Reading a minibinder against RsmD, one substitution at a time

The patch to think about here is a mixed one. On the target, RsmD from Fastidiosibacteraceae (the enzyme that methylates guanine 966 of 16S rRNA), the binder covers a helix end carrying N48, M51 and G52, then S53, I55 and D56 just beyond it. Nearby lie the serines S152 and S153. So there is some grease, an acidic spot and a good deal of exposed backbone.

Every structure and every verdict on binding below was computed; nobody measured any of it.

Target sequence: MKKQVKNPNGYRTLRIIAGKFKARKCIFPNQIEGLRPTQDRVRETLFNWLMGSVIDAKCLDAFAGSGALGLEALSRGAKSCHFVEKNKHAIHTLKENCLRLNINNVKITQTDALSILASDVNYNLIFLDPPFAGNILEAALDIILKNQNVDSSTLIYIECAKESTPPILAQFTAYKSASTSNVFFALIHKN

The binder is an 89-residue helical minibinder. In the starting model, helix 1 supplies most of the contacts: Y16 on the target's S53, R19 on S53, D56 and N124, V20 and Y23 on I55, R22 and R26 in salt bridges with D56, and E27 in one with K20. Helix 2 adds H60, near N48, M51 and G52.

Starting binder: NEADLTPVERKRQRLYYKRVKRYARREVKELIEESEKVSVEEFIEEMEDLFSNIERAAEHFTEKYRKKIEKLLKELKKAYRKQLKKLLQ

A model of the two together, with the target as the first chain:
């Protein structure tokens, strides 16, 4: 999996596309294995789909990484974002980005996303962009399907390898979907 | 167009409109309340970015709700211009 931007000083940069923080840069270290930022084109398409629904939304960025998805949502008027990430260095960089951007409507939790998804969740919009290895996306969706606190009003973003869409997706309703050459991505909701 | 929507899609339009309305009113109120603590240039930039964001969001609504958002924006822009005039005295 390729990093989006190489920085000769050991950091990658991501640019906020639109909203309050348009063109502001977010950074995170290159040294985090398995961390894959969502492509600029995919992020732009996603937030065009979300333009009417992201405003005042309570967001969960369950596999936050750089925070690109949650930060874009906040820039575009989301009410709040809860960032969940296991990696300590990604968490540190995300905290620095939020501080530098003066973003206060955030919660940042260093923990396993699956435990958060199993809890008493109260979100309007959930981003699921886990590492492609393993069956993590399928496990996350199974937990959401079984979680009675998540109903059809919650939009769920998923991203996965184009050749590896999980069969559990058949149990959800697709609101929007698209593919690049390598990636399938969609907004879905429970039935 | 409302006629092309399923009942679920129509309910979603109503829900999202209510969120946009609540957000727009809250953000304009807060920006006006804090306007004397920032530069006039910063106040203008933040307010115009807010209006631009809501205008683009309106494109994702049916004509019924787009017109409601346009009316809301007209009201909020009047409050903005009143405060801006006060700041420029």
């Amino acid at each position: 999996m390729k990093k989006q931007v190489k920085n000769p000083n050991g950091y990658r940069t991501l640019r906020i596309i639109a909203g309050k923080f348009k063109a502001r840069k977010c950074i995170f270290p290159n040294q985090i294995e398995g961390l894959r930022p969502t492509q600029d084109r995919v992020r732009e398409t996603l937030f065009n789909w979300l333009m009417g629904s992201v405003i005042d939304a309570k967001c969960l960025d369950a596999f936050a990484g750089s925070g690109a998805l949650g930060l874009e949502a906040l820039s575009r008027g989301a009410k709040s974002c809860h960032f969940v990430e296991k990696n300590k260095h990604a968490i540190h960089t995300l905290k620095e980005n939020c501080l530098r951007l003066n973003i206060n409507n955030v919660k940042i939790t260093q923990t396993d996303a699956l435990s958060i998804l199993a809890s008493d969740v109260n979100y309007n919009l959930i981003f699921l962009d886990p590492p492609f290895a393993g069956n993590i996306l399928e496990a996350a969706l199974d937990i959401i399907l079984k979680n009675q606190n998540v109903d059809s009003s919650t939009l769920i973003y998923i991203e996965c390898a184009k050749e590896s869409t999980p069969p559990i997706l058949a149990q959800f309703t697709a609101y929007k979907s698209a593919s690049t050459s390598n990636v399938f991505f969609a907004l879905i909701h429970k039935n | 167009n409302e006629a092309d929507l399923t009942p679920v899609e129509r309910k979603r339009q109503r829900l999202y409109y209510k969120r946009v309305k609540r957000y727009a009113r809250r953000e304009v109120k807060e920006l006006i309340e804090e306007s004397e603590k920032v530069s006039v240039e910063e106040f203008i930039e933040e307010m115009e970015d807010l209006f631009s964001n809501i205008e683009r969001a309106a494109e994702h609504f049916t004509e019924k709700y787009r017109k409601k958002i346009e009316k809301l924006l007209k009201e909020l822009k009047k409050a903005y211009r009143k405060q801006l005039k006060k700041l420029l005295q």

1. The first mutant combined N53Q and H60K, both on helix 2. N53 only grazed the target's I55 and R76, while H60 hydrogen-bonded to the backbone of N48 and packed against M51 and G52. With N53Q and H60K, the binder was predicted to bind the target more tightly, and this became the working design. Q53 now hydrogen-bonded to the backbone of R76, and K60 kept the contacts H60 had made. Glutamine's extra length probably helps it reach, though the pair was never split.

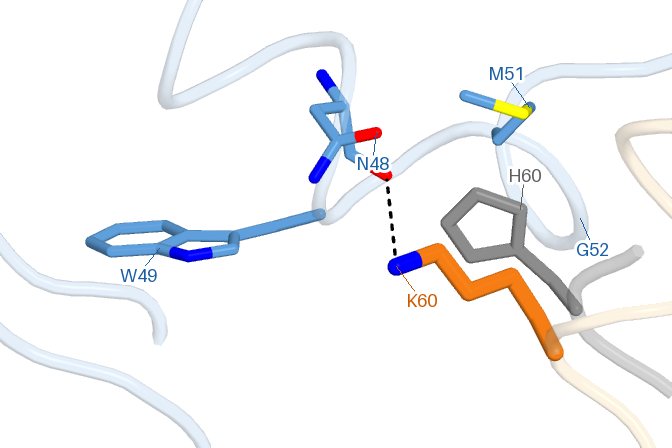
Close-up of H60K, with the target's N48, W49, M51 and G52 drawn: old side chain gray, new one orange, target residues blue. Only one of the repeated predictions is pictured each time, with dashes for its possible hydrogen bonds; the description keeps to bonds found in a majority of the models.

2. Next came V40L, R56K and K60H, all on helix 2. V40 touched nothing on the target, R56 packed on M51, and K60 held N48, M51 and G52. For variant V40L/R56K/K60H, predicted target affinity versus the working design was lower, so the working design stayed. K56 still packed on M51, and H60 kept K60's contacts while adding W49. The contacts don't explain the drop.

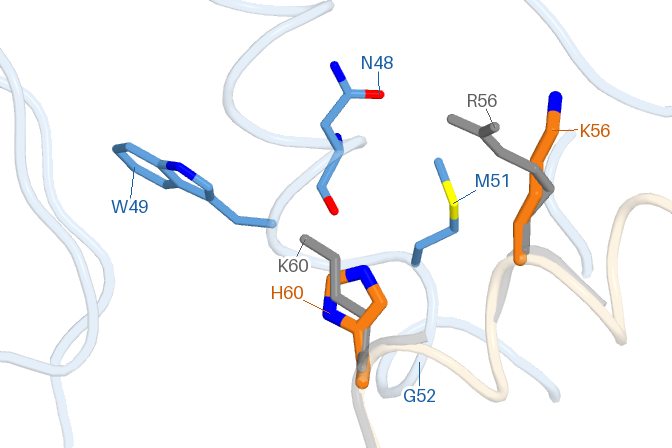
Close-up of K60H and R56K, with the target's N48, W49, M51 and G52.

3. This mutant carried R12K and E27G on helix 1. R12 packed on the target's S153, and E27 formed a salt bridge with K20. If you make R12K and E27G in this binder, predicted binding to the target goes down, and by a lot; the working design was kept. The model found no trustworthy placement for the binder, so there are no new contacts to read. Glycine has no side chain to pair with K20 and tends to loosen helices, which may have contributed.

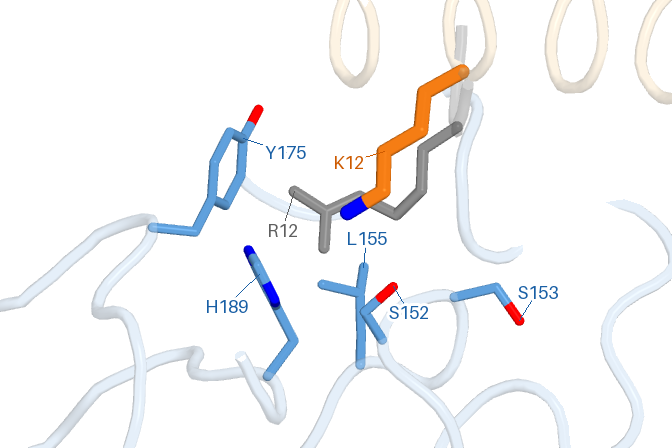
Close-up of R12K, with the target's S152, S153, L155, Y175 and H189.

4. Here the substitutions were Y16L on helix 1, R56E on helix 2 and F61N in the loop after it. Y16 packed on the target's S53, R56 on M51, and F61 just brushed G52. Swapped into the working design, the Y16L, R56E and F61N changes were predicted to impair binding badly, and none was carried forward. The docked arrangement was again unreliable. Two aromatic rings and a positive charge went at once, so the loss can't be pinned on one of them.

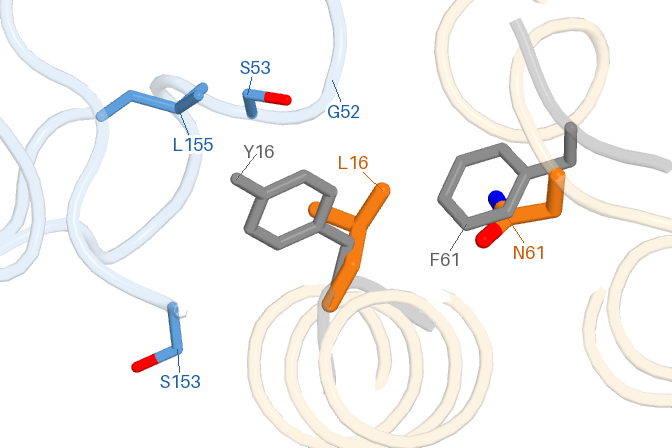
Close-up of Y16L and F61N, with the target's G52, S53, S153 and L155.

5. Three helix 1 substitutions followed: R12H, R26K and E27D. R12 packed on the target's S153, R26 was salt-bridged to D56, and E27 to K20. The R12H/R26K/E27D variant was predicted to bind the target much worse, leaving the working design unchanged. No dependable pose came out. R26K and E27D both keep their charge, so charge alone doesn't account for the result; the shorter aspartate may reach K20 less well.

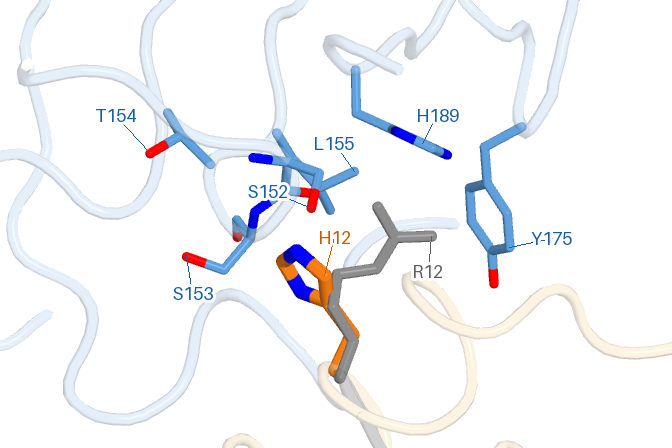
Close-up of R12H, the variant laid onto the earlier design's pose, with the target's S152, S153, T154, L155, Y175 and H189.

6. The next mutant had V8Q, R12Y and Y23T, again on helix 1. V8 packed on the target's S152, R12 on S153, and Y23 on I55, D56 and G77. With V8Q, R12Y and Y23T, the binder was predicted to bind the target far less tightly, and the working design stood. The model could not settle on a binding mode. Threonine is much smaller than tyrosine and probably covers I55 poorly, but the three changes came together.

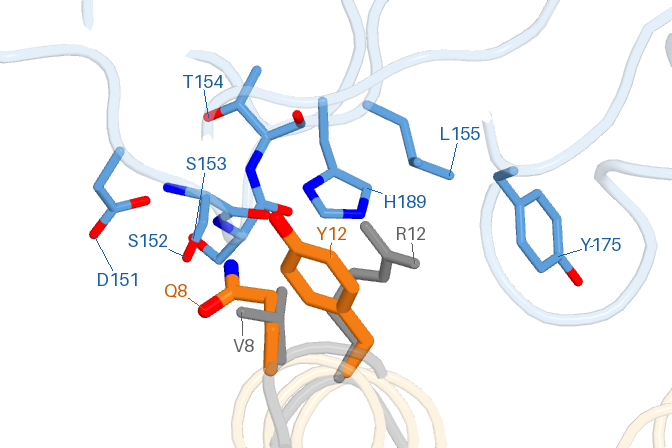
Close-up of R12Y and V8Q, the variant laid onto the earlier design's pose, with the target's D151, S152, S153, T154, L155, Y175 and H189.

7. E9W, R19E and E27V were also all on helix 1. E9 had no steady contact; R19 hydrogen-bonded to the backbone of the target's S53 and packed on D56 and N124; E27 was salt-bridged to K20. For variant E9W/R19E/E27V, predicted target affinity versus the working design was far lower, so nothing was adopted. The binder's position could not be modelled with confidence. R19E puts a negative charge near the target's D56, where repulsion is likely.

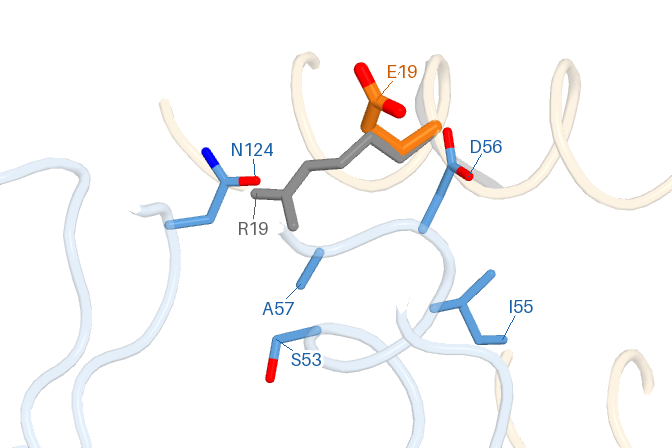
Close-up of R19E, the variant laid onto the earlier design's pose, with the target's S53, I55, D56, A57 and N124.

8. This one paired R22T on helix 1 with I54L on helix 2. R22 held a salt bridge with the target's D56, and I54 made slight contact with I55. If you make R22T and I54L in this binder, predicted binding to the target stays about where it was; the working design was not replaced. T22 only grazed D56, L54 matched I54, and the binder's A57 now packed on M51. The R22 salt bridge may therefore be worth little here, or its loss was offset.

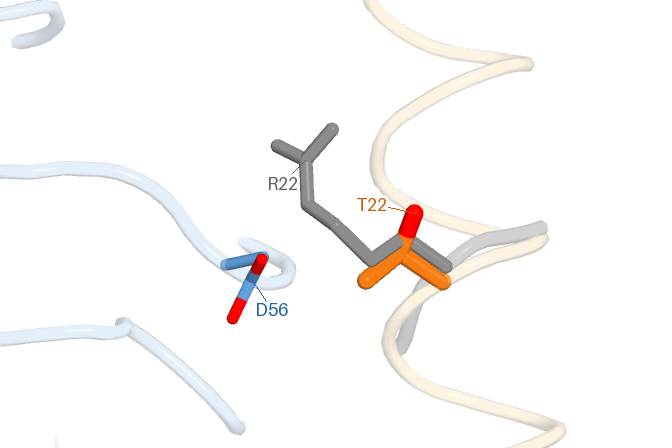
Close-up of R22T, with the target's D56.

9. R12W and Y16G on helix 1 were combined with R56K on helix 2. R12 packed on the target's S153, Y16 on S53, and R56 on M51. Swapped into the working design, the R12W, Y16G and R56K changes were predicted to boost binding, and the mutant became the new working design. W12 packed on S153, L155, Y175 and H189 and hydrogen-bonded to the backbone of S153. G16 and K56 touched little, while K11, R19 and F61 gained contacts. A broad aromatic side chain plausibly suits that mixed pocket, though this mutant alone doesn't isolate it.

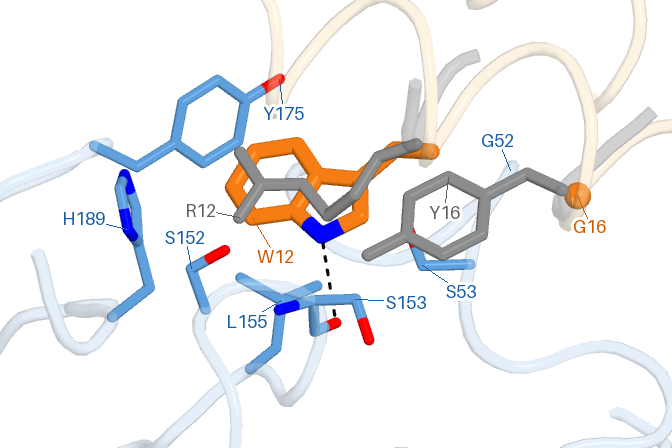
Close-up of R12W and Y16G, with the target's G52, S53, S152, S153, L155, Y175 and H189.

10. W12R was then tried with L31I, also on helix 1, and R66K on helix 3. W12 had the contacts just described; L31 and R66 touched nothing on the target. The W12R/L31I/R66K variant was predicted to bind the target worse, so W12 stayed in the working design. R12 packed only on L155, and the other two positions remained without contact. Losing the aromatic surface is the likeliest reason.

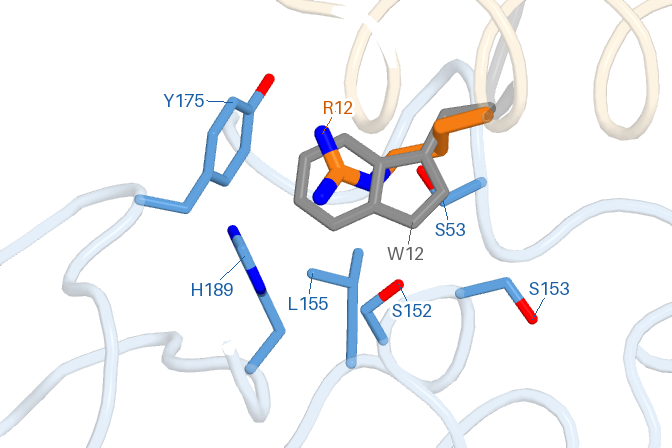
Close-up of W12R, with the target's S53, S152, S153, L155, Y175 and H189.

11. W12R came back with a different partner, K29E, on the same helix. W12 still covered the target's S153, L155, Y175 and H189, and K29 made no steady contact. With W12R and K29E, the binder was predicted to bind the target less tightly, and the working design held. R12 packed on L155 and hydrogen-bonded to H189, and E29 touched nothing. One polar contact apparently doesn't make up for tryptophan's wider packing.

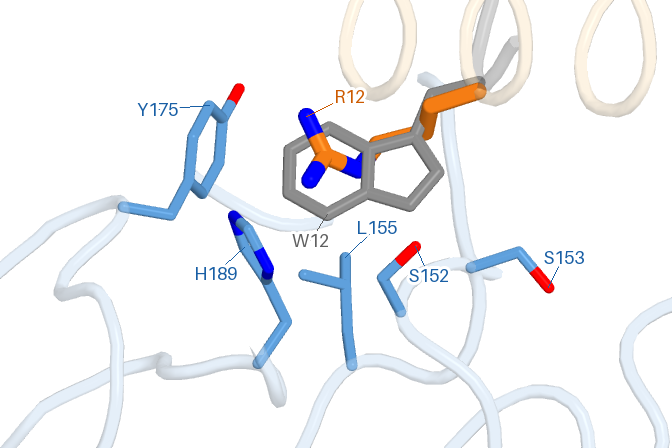
Close-up of W12R, with the target's S152, S153, L155, Y175 and H189.

12. This mutant joined R19L and Y23N on helix 1 to F61M in the loop. R19 hydrogen-bonded to the backbone of the target's S53 and I55 and packed on D56; Y23 packed on I55, D56 and G77; F61 packed on G52. For variant R19L/Y23N/F61M, predicted target affinity versus the working design was far lower, and the working design remained. No believable pose emerged. Leucine can't hydrogen-bond through its side chain, so R19's polar contacts would be lost.

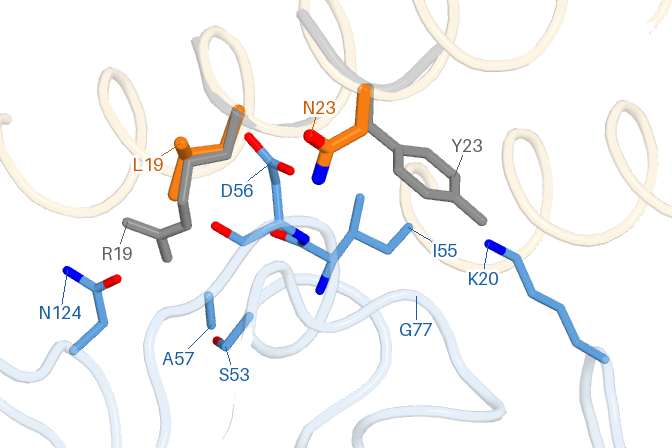
Close-up of R19L and Y23N, the variant laid onto the earlier design's pose, with the target's K20, S53, I55, D56, A57, G77 and N124.

13. K60H on helix 2 was paired with E75K on helix 3. K60 hydrogen-bonded to the backbone of the target's N48 and packed on M51 and G52; E75 touched nothing. If you make K60H and E75K in this binder, predicted binding to the target goes down, so K60 was retained. The whole pose shifted. H60 packed on N48 and W49, and its own backbone hydrogen-bonded to K176. E9 gained H189 and Q13 gained Y175, but K11, W12 and R19 each lost a contact. Those losses may outweigh the gains.

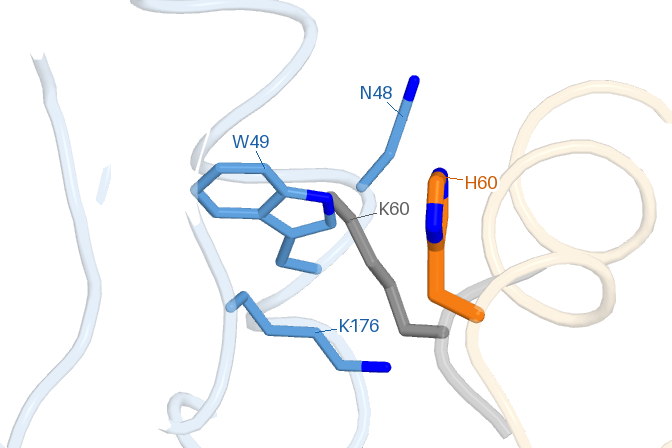
Close-up of K60H, the old binder laid onto the new pose, with the target's N48, W49 and K176.

14. Next were V8A and E27Q on helix 1 and T62S in the loop. V8 packed on the target's S152 and H189, E27 was salt-bridged to K20, and T62 made no contact. Swapped into the working design, the V8A, E27Q and T62S changes were predicted to impair binding severely, and the working design was untouched. A8 barely met H189, Q27 had no steady contact, and K60 lost its packing on G52. Alanine offers less greasy surface and glutamine has no charge for K20; either could matter.

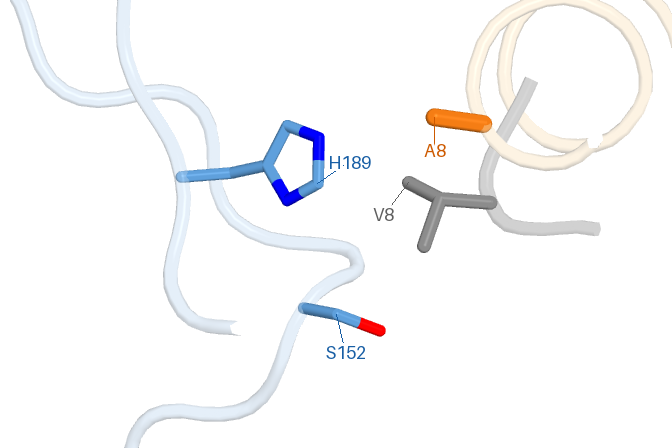
Close-up of V8A, with the target's S152 and H189.

15. V20I on helix 1, V38K in the loop before helix 2 and K60H on helix 2 were made together. V20 packed on the target's I55, V38 touched nothing, and K60 held N48, M51 and G52. The V20I/V38K/K60H variant was predicted to bind the target better, and it became the working design. The pose shifted as it had in mutant 13, with the same gains at E9, Q13 and H60 and the same losses. I20 now packed on M51 and G52, and K38 stayed clear of the target. Isoleucine's slightly larger greasy side chain may suit M51, but V38K was never separated from it.

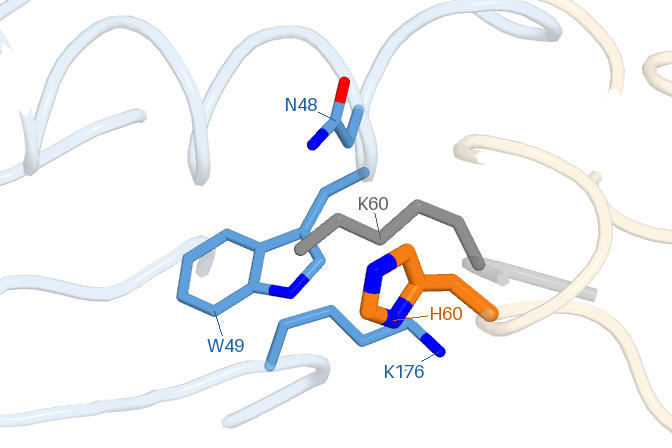
Close-up of K60H, the old binder laid onto the new pose, with the target's N48, W49 and K176.

16. The last mutant carried L5I near the start of the chain, plus Q13Y and Y23F on helix 1. L5 grazed the target's Y175, Q13 hydrogen-bonded to Y175, and Y23 packed on M51 and I55. With L5I, Q13Y and Y23F, the binder was predicted to bind the target far less tightly, so the working design stayed. Y13 packed on Y175 and hydrogen-bonded to K176, and F23 kept Y23's packing. However, V8 lost S152 and E9 lost its contacts with Y175 and H189. The bulkier Y13 may have disturbed its neighbors.

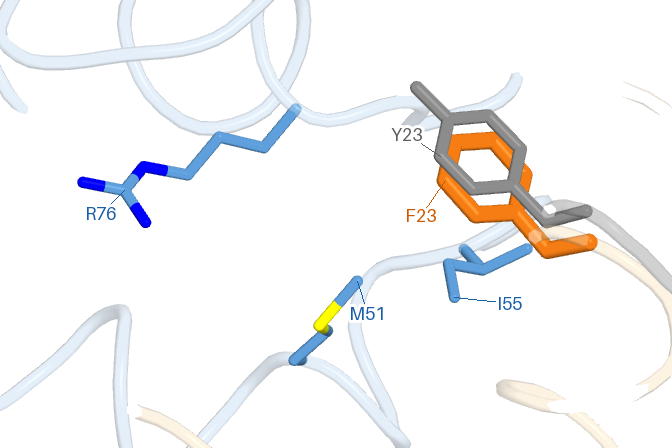
Close-up of Y23F, with the target's M51, I55 and R76.

The best design overall was therefore mutant 15, with a large predicted gain over the start.

Final binder: NEADLTPVERKWQRLGYKRIKRYARREVKELIEESEKKSVEEFIEEMEDLFSQIEKAAEHFTEKYRKKIEKLLKELKKAYRKQLKKLLQ

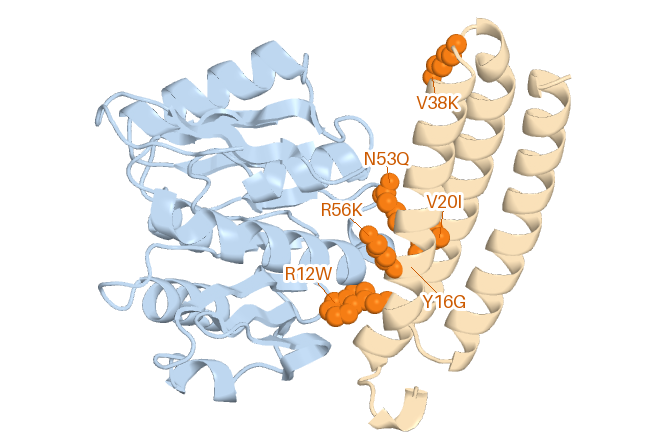
The whole final complex, target pale blue and binder pale orange, with the side chains that differ from the start as orange spheres.

So what does this target want from a binder? The predictions favor a broad aromatic at position 12, over the target's S153, L155, Y175 and H189. Tryptophan there is the best-supported lesson, because going back to arginine hurt twice with different non-contacting partners. Around it, they favor keeping a greasy V8, E9 for H189 and Q13 for Y175, though changes there were tested only in groups.

Further along helix 1, keep R19, whose side chain reaches target backbone; both glutamate and leucine appeared in mutants that fared far worse. Keep Y23 too, with the same caution about grouped changes. Isoleucine at 20 looks good against M51 and G52. R22 looks more negotiable, despite its salt bridge with D56. E27 is less clear: every mutant that changed it did much worse, yet its contact with K20 is not part of the final interface.

On helix 2, Q53 and K56 both belong to the final design, where K56 pairs with the target's E44. Position 60 depends on context: histidine was in two weaker mutants and in the best one. Judge it by the whole pose, not by its own contacts.

What the predictions advise against is trimming the greasy contacts, placing acid near D56, or changing several helix 1 contacts at once.